# Side-chain swaps in a minibinder against a bacterial GIY-YIG protein

The surface covered by the binder on its target, a bacterial GIY-YIG domain-containing protein, consisted of β-strand residues flanked by two helical patches. It was largely hydrophobic, with a few acidic side chains and exposed backbone groups. All structures and effects on binding described here were computed, and none was measured.

Target sequence: MWYVYLLRCADATLYCGVTTDMERRLREHNAGSRGAKYTRARRPVELVCCVAQPDASSACRLEREVKQRPRAEKAAFLLARAERPPEEE

Starting sequence of the 71-residue minibinder: QKAPSFFRAGERSLAIAQELLREFKKNDPALYRRYRKAVETTRRHLEKENSEEAVLAAINLRAALLAAANQ

A model of the two together, with the target as the first chain:
Amino acid sequence: MWYVYLLRCADATLYCGVTTDMERRLREHNAGSRGAKYTRARRPVELVCCVAQPDASSACRLEREVKQRPRAEKAAFLLARAERPPEEE
Amino acid sequence: QKAPSFFRAGERSLAIAQELLREFKKNDPALYRRYRKAVETTRRHLEKENSEEAVLAAINLRAALLAAANQ
């Protein structure tokens, strides 16, 4: 199971990523040396929302789409995919 | 067990969603009716098994209710 997720950083900026293990990845973002450079500099981060995808390809595509949305729209855009599984194909 | 931010985020998200649902009950019956079942279902999932899936559902539920409250 692949996840596309959105984090809110301590400076109120947003970070979008993909993972197969959301618990582990969130822990990595908040502690230790394995988080992304961006989020390590802006700890603590909190999980805003998270959407499951069937494979890596669809997760990466959704991540790219989220990154292209204006900041104010990112969470709503990602959430729309969570409430309505990819029925649009 | 000692994943303090992830599983604690699930519990906190549910609590926020429950607070928002109470506000909807008073101020917006349509939103209350729309989200009542989802909040109860999520609460049961977290209590029955504090799984990654249940935590993520709670987090997404909070985000959805916050968005609805701002509409």
């Amino acid at each position: 199971m692949w996840y596309v997720y959105l984090l809110r950083c301590a400076d109120a900026t947003l970070y979008c990523g993909v993972t197969t293990d959301m618990e582990r990845r969130l822990r990595e973002h908040n502690a230790g040396s394995r988080g992304a450079k961006y989020t390590r500099a802006r700890r603590p981060v909190e999980l805003v929302c998270c959407v499951a995808q069937p494979d890596a390809s669809s997760a990466c595509r959704l991540e790219r789409e989220v990154k292209q949305r204006p900041r104010a729209e990112k969470a709503a855009f990602l959430l729309a995919r969570a409430e309505r599984p990819p029925e649009e194909e | 067990q000692k994943a303090p931010s992830f599983f604690r985020a699930g519990e906190r998200s549910l609590a926020i969603a429950q607070e928002l649902l109470r506000e909807f009950k008073k101020n917006d019956p349509a939103l209350y009716r729309r989200y009542r079942k989802a909040v109860e279902t999520t609460r049961r999932h977290l209590e029955k098994e504090n799984s990654e899936e249940a935590v993520l559902a709670a987090i997404n539920l909070r985000a959805a209710l916050l968005a609805a409250a701002n509409q």

The target's strands supplied Tyr3 and the stretch from Glu46 to Cys50. One helical patch carried Met22, Glu23 and Leu26, and the other Ala75, Ala76 and Leu79. The binder laid its third helix along this surface, while its first helix met target Glu23 and Leu26. Each variant was made from, and compared with, the working design, meaning the best design up to that point.

## 1. A63S

Ala63, in the binder's third helix, rested against target Leu79. Swapping it for serine left the prediction essentially unchanged, and alanine stayed. The serine formed a hydrogen bond to the backbone of target Val48, which may have just repaid the cost of placing a hydroxyl in nonpolar surroundings.

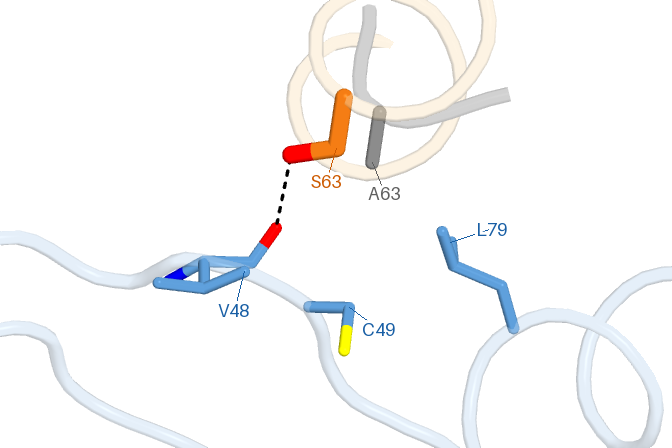
The A63S swap, with the old side chain in gray, the new one in orange, and target Val48, Cys49 and Leu79 in blue. Here and below, any dashes link polar atoms that lie close in one sampled model; the description keeps to bonds found in a majority of the models.

## 2. A67V

One turn farther along, binder Ala67 had no lasting contact with the target. Valine in its place brought a predicted gain and entered the working design. It reached target Ala76, although binder Leu56 lost contact with target Met22. The two added methyl groups probably extended the hydrophobic interface.

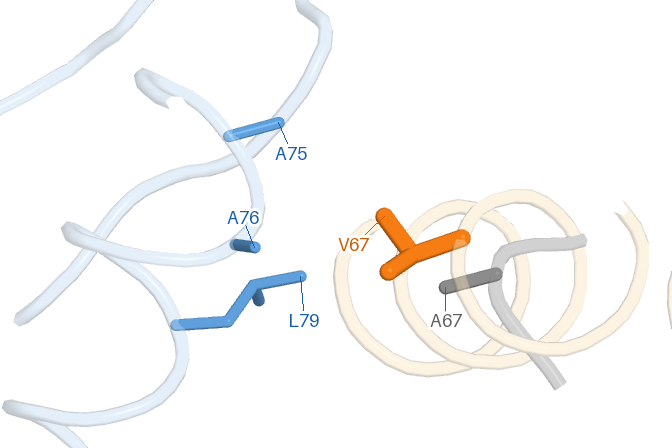
A67V beside target Ala75, Ala76 and Leu79.

## 3. E52Y and A63W

Tyrosine replaced binder Glu52, which lay near the like charge of target Asp21, and tryptophan replaced Ala63, which now touched target Val48 and Leu79. This pair of third-helix swaps came out far behind in the prediction and was dropped. The binder could no longer be placed reliably. Crowding by tryptophan in an alanine-sized space was plausible, but the tyrosine could also have contributed.

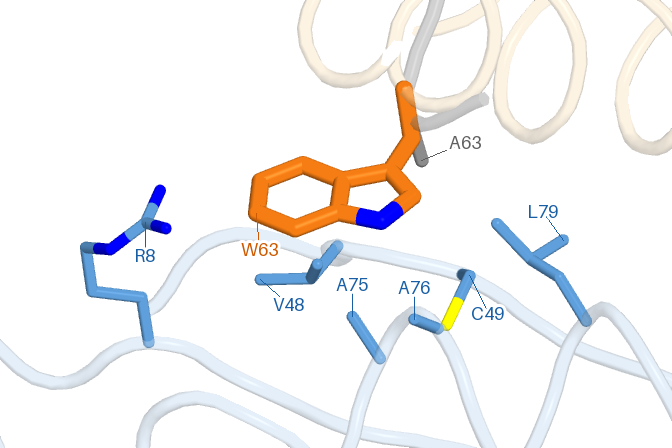
A63W among target Arg8, Val48, Cys49, Ala75, Ala76 and Leu79.

## 4. A3S

Ala3, in the binder's N-terminal loop, had no regular partner on the target and was changed to serine. The variant came out level in the prediction and was not kept. Serine only grazed target Arg27, apparently too lightly to matter.

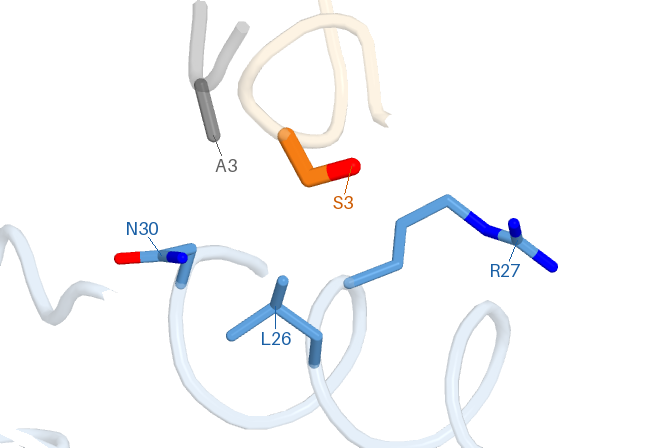
A3S near target Leu26, Arg27 and Asn30.

## 5. F6L and L56F

The binder's first-helix Phe6, which lay against target Glu23, became leucine, while its third-helix Leu56, against target Tyr3 and Cys50, became phenylalanine. There was no appreciable predicted change, so the working design stood. Phe56 added a contact with target Met22, but Leu6 scarcely reached target Glu23, and binder Glu52 drew close to that same acidic residue. Improved packing at one site may have offset poorer interactions at the other.

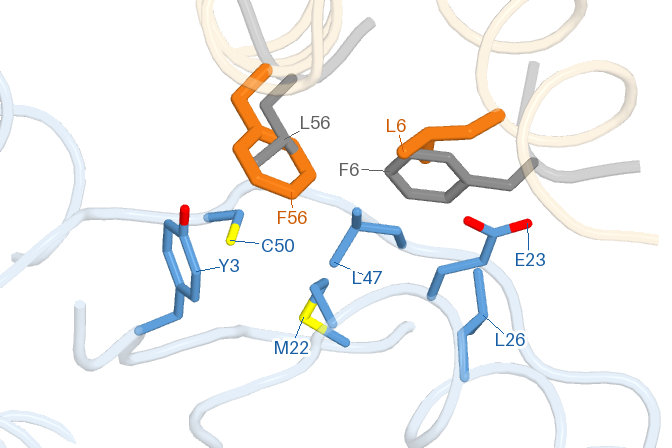
L56F and F6L with target Tyr3, Met22, Glu23, Leu26, Leu47 and Cys50.

## 6. K2V

Valine was substituted for Lys2, a binder loop residue without a stable target contact. The result was a large predicted gain, and the swap was carried forward. Val2 settled against target Glu23, binder Phe6 regained target Leu26, and binder Glu52 recovered a hydrogen bond to the backbone of target Glu23. Glutamate has a nonpolar stem beneath its charge, and a compact hydrophobe resting there may have steadied this end of the interface.

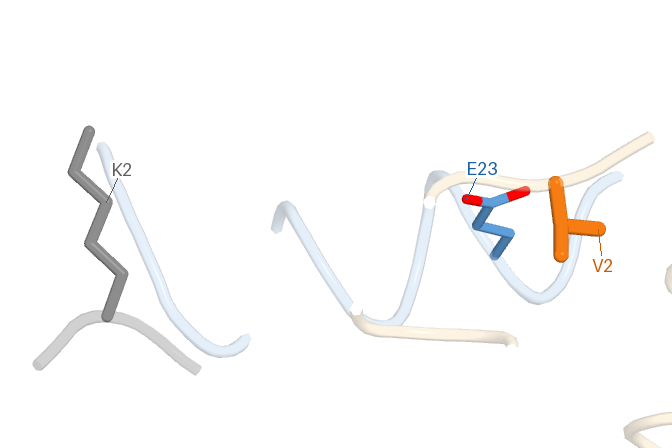
K2V next to target Glu23, with the old binder laid onto the new pose.

## 7. A3M

Binder Ala3, whose backbone now formed a hydrogen bond to target Glu23, was swapped for methionine. Neither a gain nor a loss was predicted, and alanine was retained. Methionine preserved the bond and added packing against the same glutamate. As with serine earlier, the side chain seemed to matter little, which would suit a position acting through its backbone.

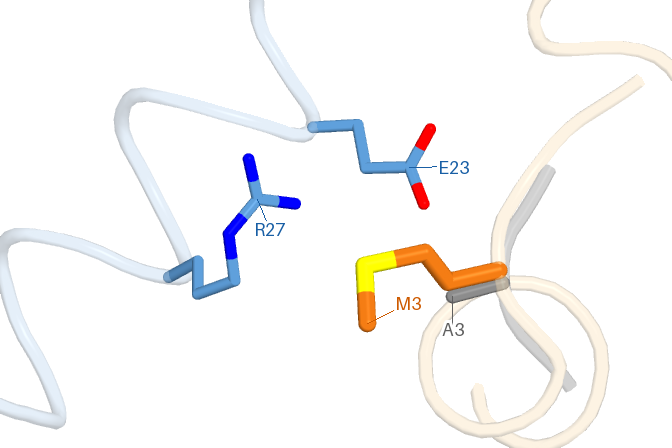
A3M alongside target Glu23 and Arg27.

## 8. V2N

Asparagine took the place of binder Val2, which had leaned on target Glu23. The variant fell far behind in the prediction and was discarded. Asn2 found no lasting partner, and the hydrogen bonds from binder Ala3 and Glu52 to target Glu23 disappeared, although binder Phe7 gained contact with it. Since asparagine is close to valine in size, nonpolar character or branched shape probably helped hold the loop in place.

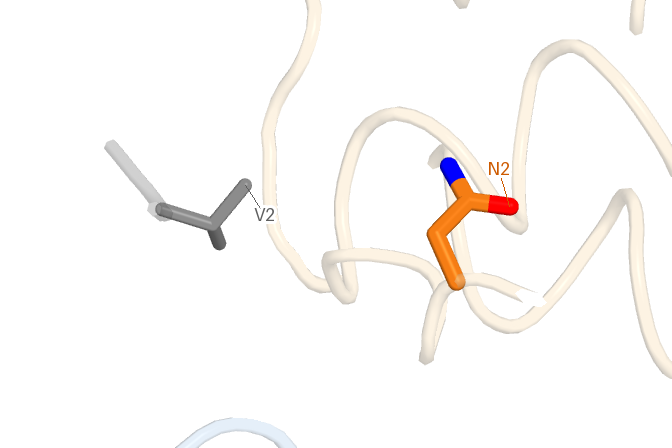
V2N with the old binder laid onto the new pose and no target residue near enough to be drawn.

## 9. R62Y and V67S

In the binder's third helix, Arg62 formed a salt bridge with target Glu46 and a hydrogen bond to the backbone of target Leu47, while Val67 touched target Ala76. Changing them to tyrosine and serine, respectively, produced a large predicted loss, and neither swap was kept. Tyr62 made no persistent contact, Ser67 merely brushed target Ala76, and binder Ala63 parted from target Val48. Lost charge pairing and lost packing could each have been responsible.

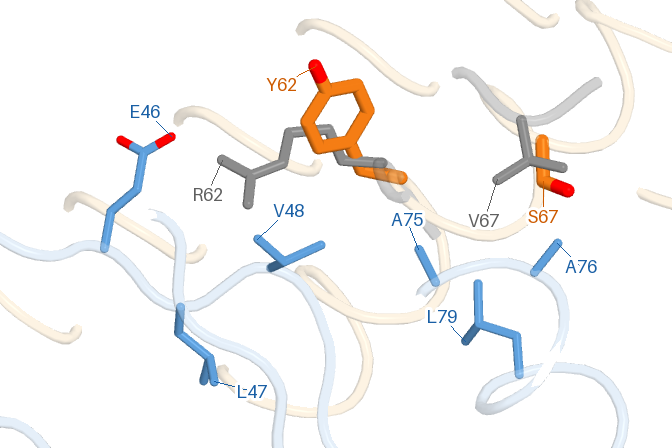
R62Y and V67S with target Glu46, Leu47, Val48, Ala75, Ala76 and Leu79.

## 10. R34H and I59L

Histidine replaced Arg34, which sat in the binder's second helix without a steady target partner, and leucine replaced Ile59, which met target Leu47 from the third helix. The prediction put this variant far behind, leaving the working design as it was. His34 remained unengaged and Leu59 still met target Leu47, but binder Val67 lost target Ala76. Altered branching at position 59 might have shifted the helix, though the contacts did not explain so large a loss or assign it to either swap.

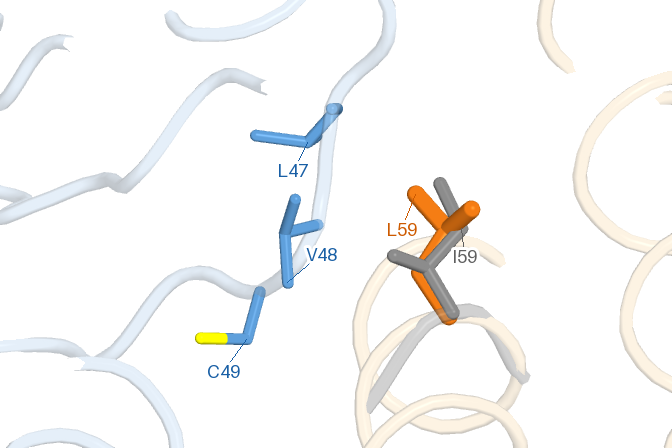
I59L facing target Leu47, Val48 and Cys49.

## 11. A63L and A64L

Two adjacent binder alanines became leucines: Ala63, seated against target Val48 and Leu79, and Ala64, just within reach of target Leu79. A large predicted loss followed, and both alanines stayed. Leu63 added target Cys49 and Ala75 to its contacts and Leu64 pressed on target Leu79, yet binder Val67 left target Ala76. The extra bulk may have propped the end of the helix away from the surface, so that more local contact meant a poorer overall fit.

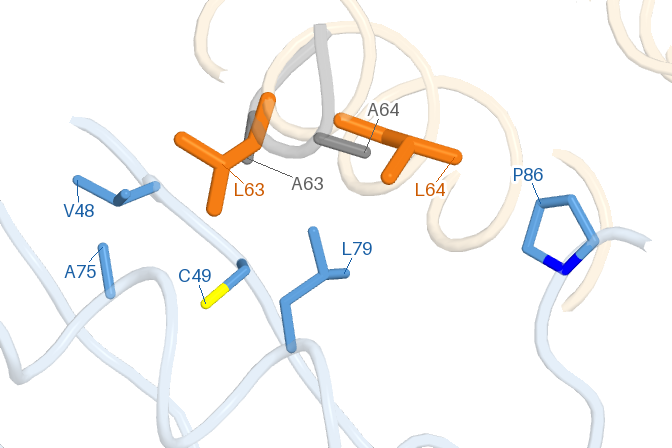
A63L and A64L amid target Val48, Cys49, Ala75, Leu79 and Pro86.

## 12. R34A

Binder Arg34, still without a consistent target contact, was shortened to alanine. The two designs were about even in the prediction, and arginine remained. Alanine was similarly uninvolved. The arginine thus appeared dispensable, which cast suspicion on I59L in variant 10 without excluding an effect peculiar to histidine.

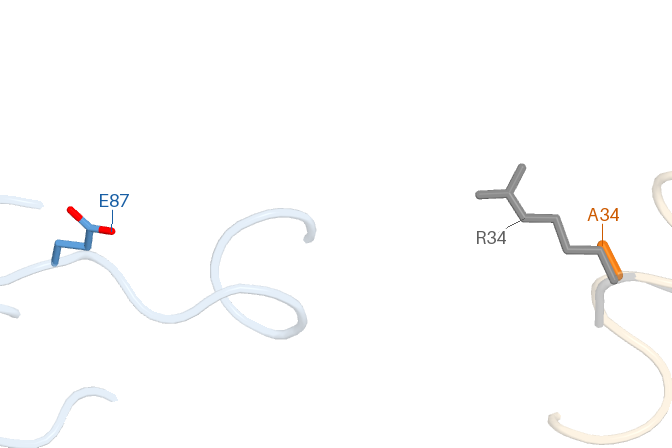
R34A shown with target Glu87.

## 13. N60I and R62K

Asn60, in the binder's third helix, touched target Cys49 and Leu79 and formed a hydrogen bond to the backbone of target Cys50. It became isoleucine, while binder Arg62, the partner of target Glu46 and Leu47, became lysine. The pair incurred a large predicted loss and was set aside. No dependable bound arrangement emerged. An isoleucine side chain cannot form hydrogen bonds, and lysine keeps arginine's charge without its broad array of donors, so either swap might have loosened the hold on the strand.

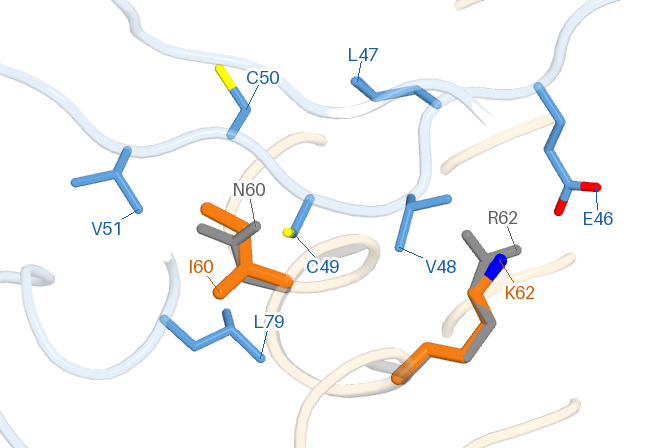
R62K and N60I with target Glu46 through Val51 and Leu79, the variant laid onto the earlier design's pose.

## 14. F6N and E52Q

Binder Phe6, which covered target Glu23 and Leu26, was changed to asparagine. Glutamine also replaced binder Glu52, which lay near target Asp21 and bonded to the backbone of target Met22 and Glu23. The variant came out far behind in the prediction and was not adopted. Both new residues made only glancing contacts, and binder Val2 and Ala3 let go of target Glu23. Any relief of charge repulsion was probably outweighed by losing the aromatic packing, the hydrogen bonds, or both.

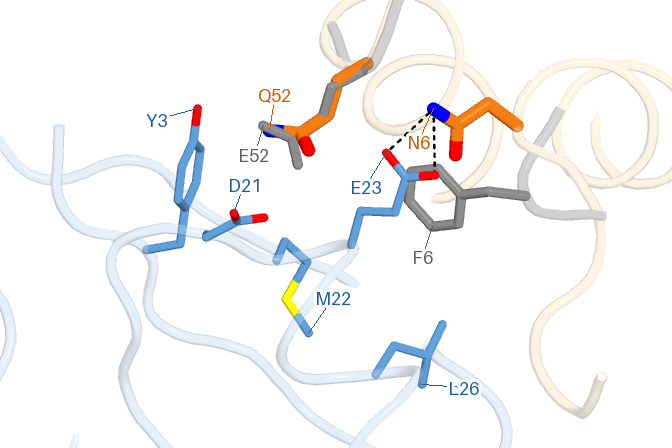
E52Q and F6N near target Tyr3, Asp21, Met22, Glu23 and Leu26.

## 15. I59R

Binder Ile59, in contact with target Leu47, was swapped for arginine. The predicted loss was large, so isoleucine was retained. The binder's position on the target became uncertain, leaving no contacts to interpret. A long, charged side chain was presumably ill suited to a close hydrophobic fit in the middle of the interface.

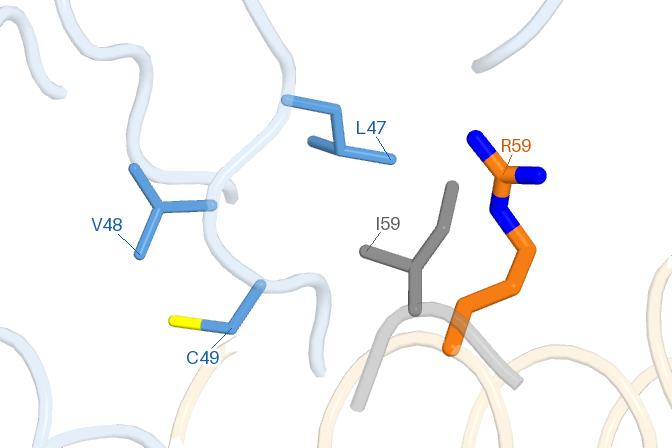
I59R with target Leu47, Val48 and Cys49.

## 16. N60V

Valine replaced binder Asn60, which bonded to the backbone of target Cys50 and lay against target Cys49 and Leu79. This single swap trailed the working design by a wide margin in the prediction and was rejected. As in the variant containing Ile60, no convincing placement was found. Both substitutes lack the amide and branch close to the backbone, suggesting that the site depended on asparagine's hydrogen bond, its shape, or both.

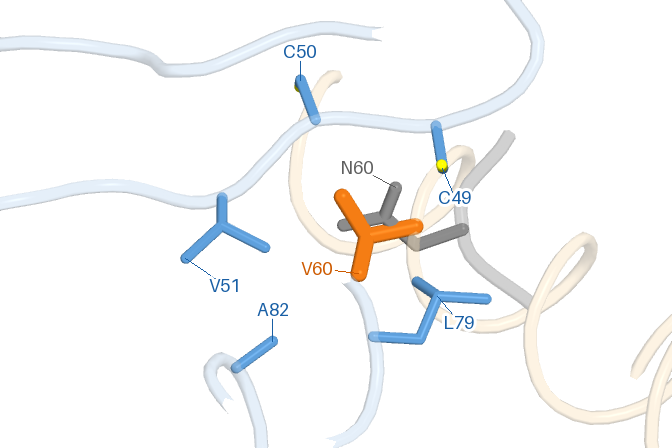
N60V among target Cys49, Cys50, Val51, Leu79 and Ala82.

## 17. A9I and E52L

Ala9, in the binder's first helix and lacking a stable target contact, became isoleucine. Binder Glu52, close to target Asp21 and bonded to the backbone of target Met22 and Glu23, became leucine. The variant came out ahead in the prediction, and both swaps joined the working design. Leu52 gave up the hydrogen bonds and nestled against target Tyr3, while Ile9 lightly touched target Leu26. Exchanging charge repulsion for nonpolar packing was a plausible benefit, but neither swap was tested alone.

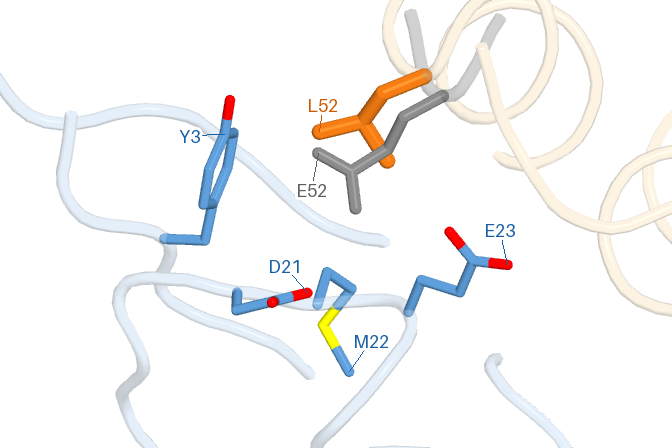
E52L beside target Tyr3, Asp21, Met22 and Glu23.

## 18. F6H

Histidine was introduced at binder Phe6, whose ring lay across target Glu23 and Leu26. It caused a large predicted loss, and phenylalanine stayed. His6 held no steady contact, and binder Val2 also separated from target Glu23. The smaller, more polar ring probably covered this patch poorly and gave the neighbouring loop less support.

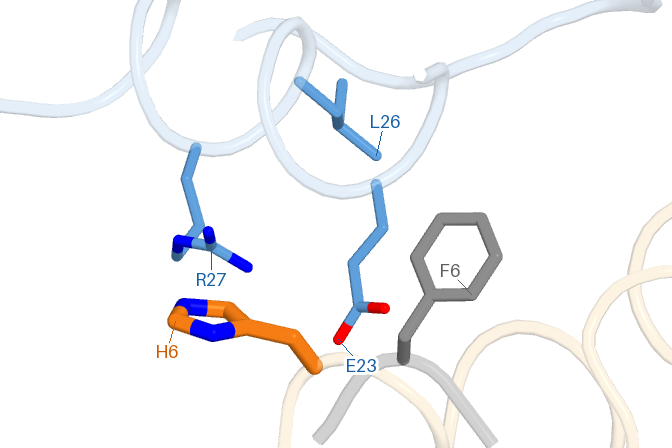
F6H near target Glu23, Leu26 and Arg27.

## 19. L56W

Binder Leu56, which sat against target Tyr3 and Cys50, was enlarged to tryptophan. In the prediction the variant fell far behind, and it was not kept. Trp56 retained both partners, but binder Val2 lost target Glu23, binder Leu52 lost target Tyr3, and the salt bridge from binder Arg62 to target Glu46 broke. Phenylalanine had been tolerated here alongside F6L, so the larger indole may have exceeded the available room and displaced the binder.

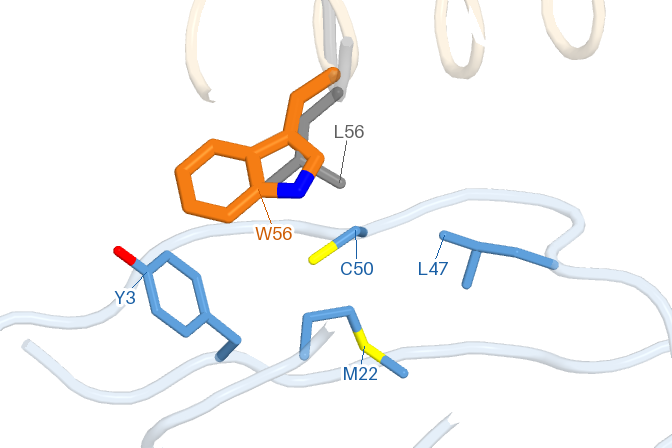
L56W with target Tyr3, Met22, Leu47 and Cys50.

## The best design and the target's preferences

The best design overall was variant 17, which carried K2V, A9I, E52L and A67V. It showed a large predicted gain over the start, and its interface was modelled with confidence.

Final sequence: QVAPSFFRIGERSLAIAQELLREFKKNDPALYRRYRKAVETTRRHLEKENSLEAVLAAINLRAALLVAANQ

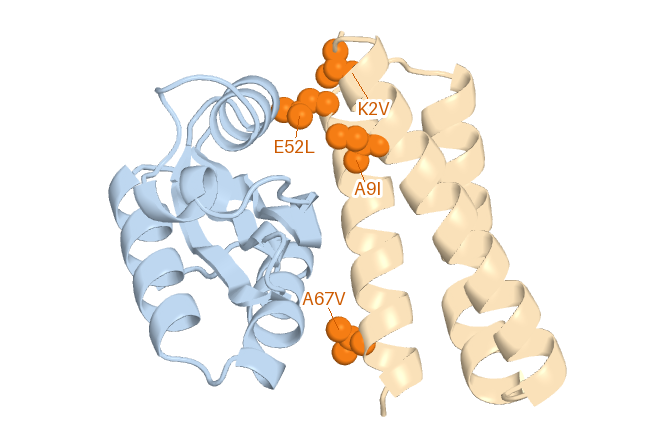
The final complex, with the target in pale blue, the binder in pale orange and the side chains that differ from the start as orange spheres.

The predictions favored a third helix that combined polar anchors with closely fitted hydrophobic side chains. The anchors were binder Asn60, bonded to the backbone of target Cys50, and binder Arg62, engaging target Glu46 and the backbone of target Leu47. Around them, the preferred binder had Leu56 against target Tyr3 and Cys50, Ile59 against target Leu47, a small residue (alanine or serine) at 63, and Val67 against target Ala76. Binder Leu52, on target Tyr3, was favored in combination with Ile9.

At the patch formed by target Glu23 and Leu26, the predictions favored nonpolar cover from binder Val2 and Phe6, while binder positions 3 and 34 tolerated the single swaps tried. They argued against lysine or asparagine at binder position 2, polar residues at 6, tryptophan at 56, arginine at 59 and branched hydrophobes at 60. Bulk at 63 and 64 and replacement of Arg62 were also disfavored, though only in paired swaps. Overall, predicted binding improved when modest hydrophobic groups were added at the ends of the interface and the fit and hydrogen bonds at its centre were preserved.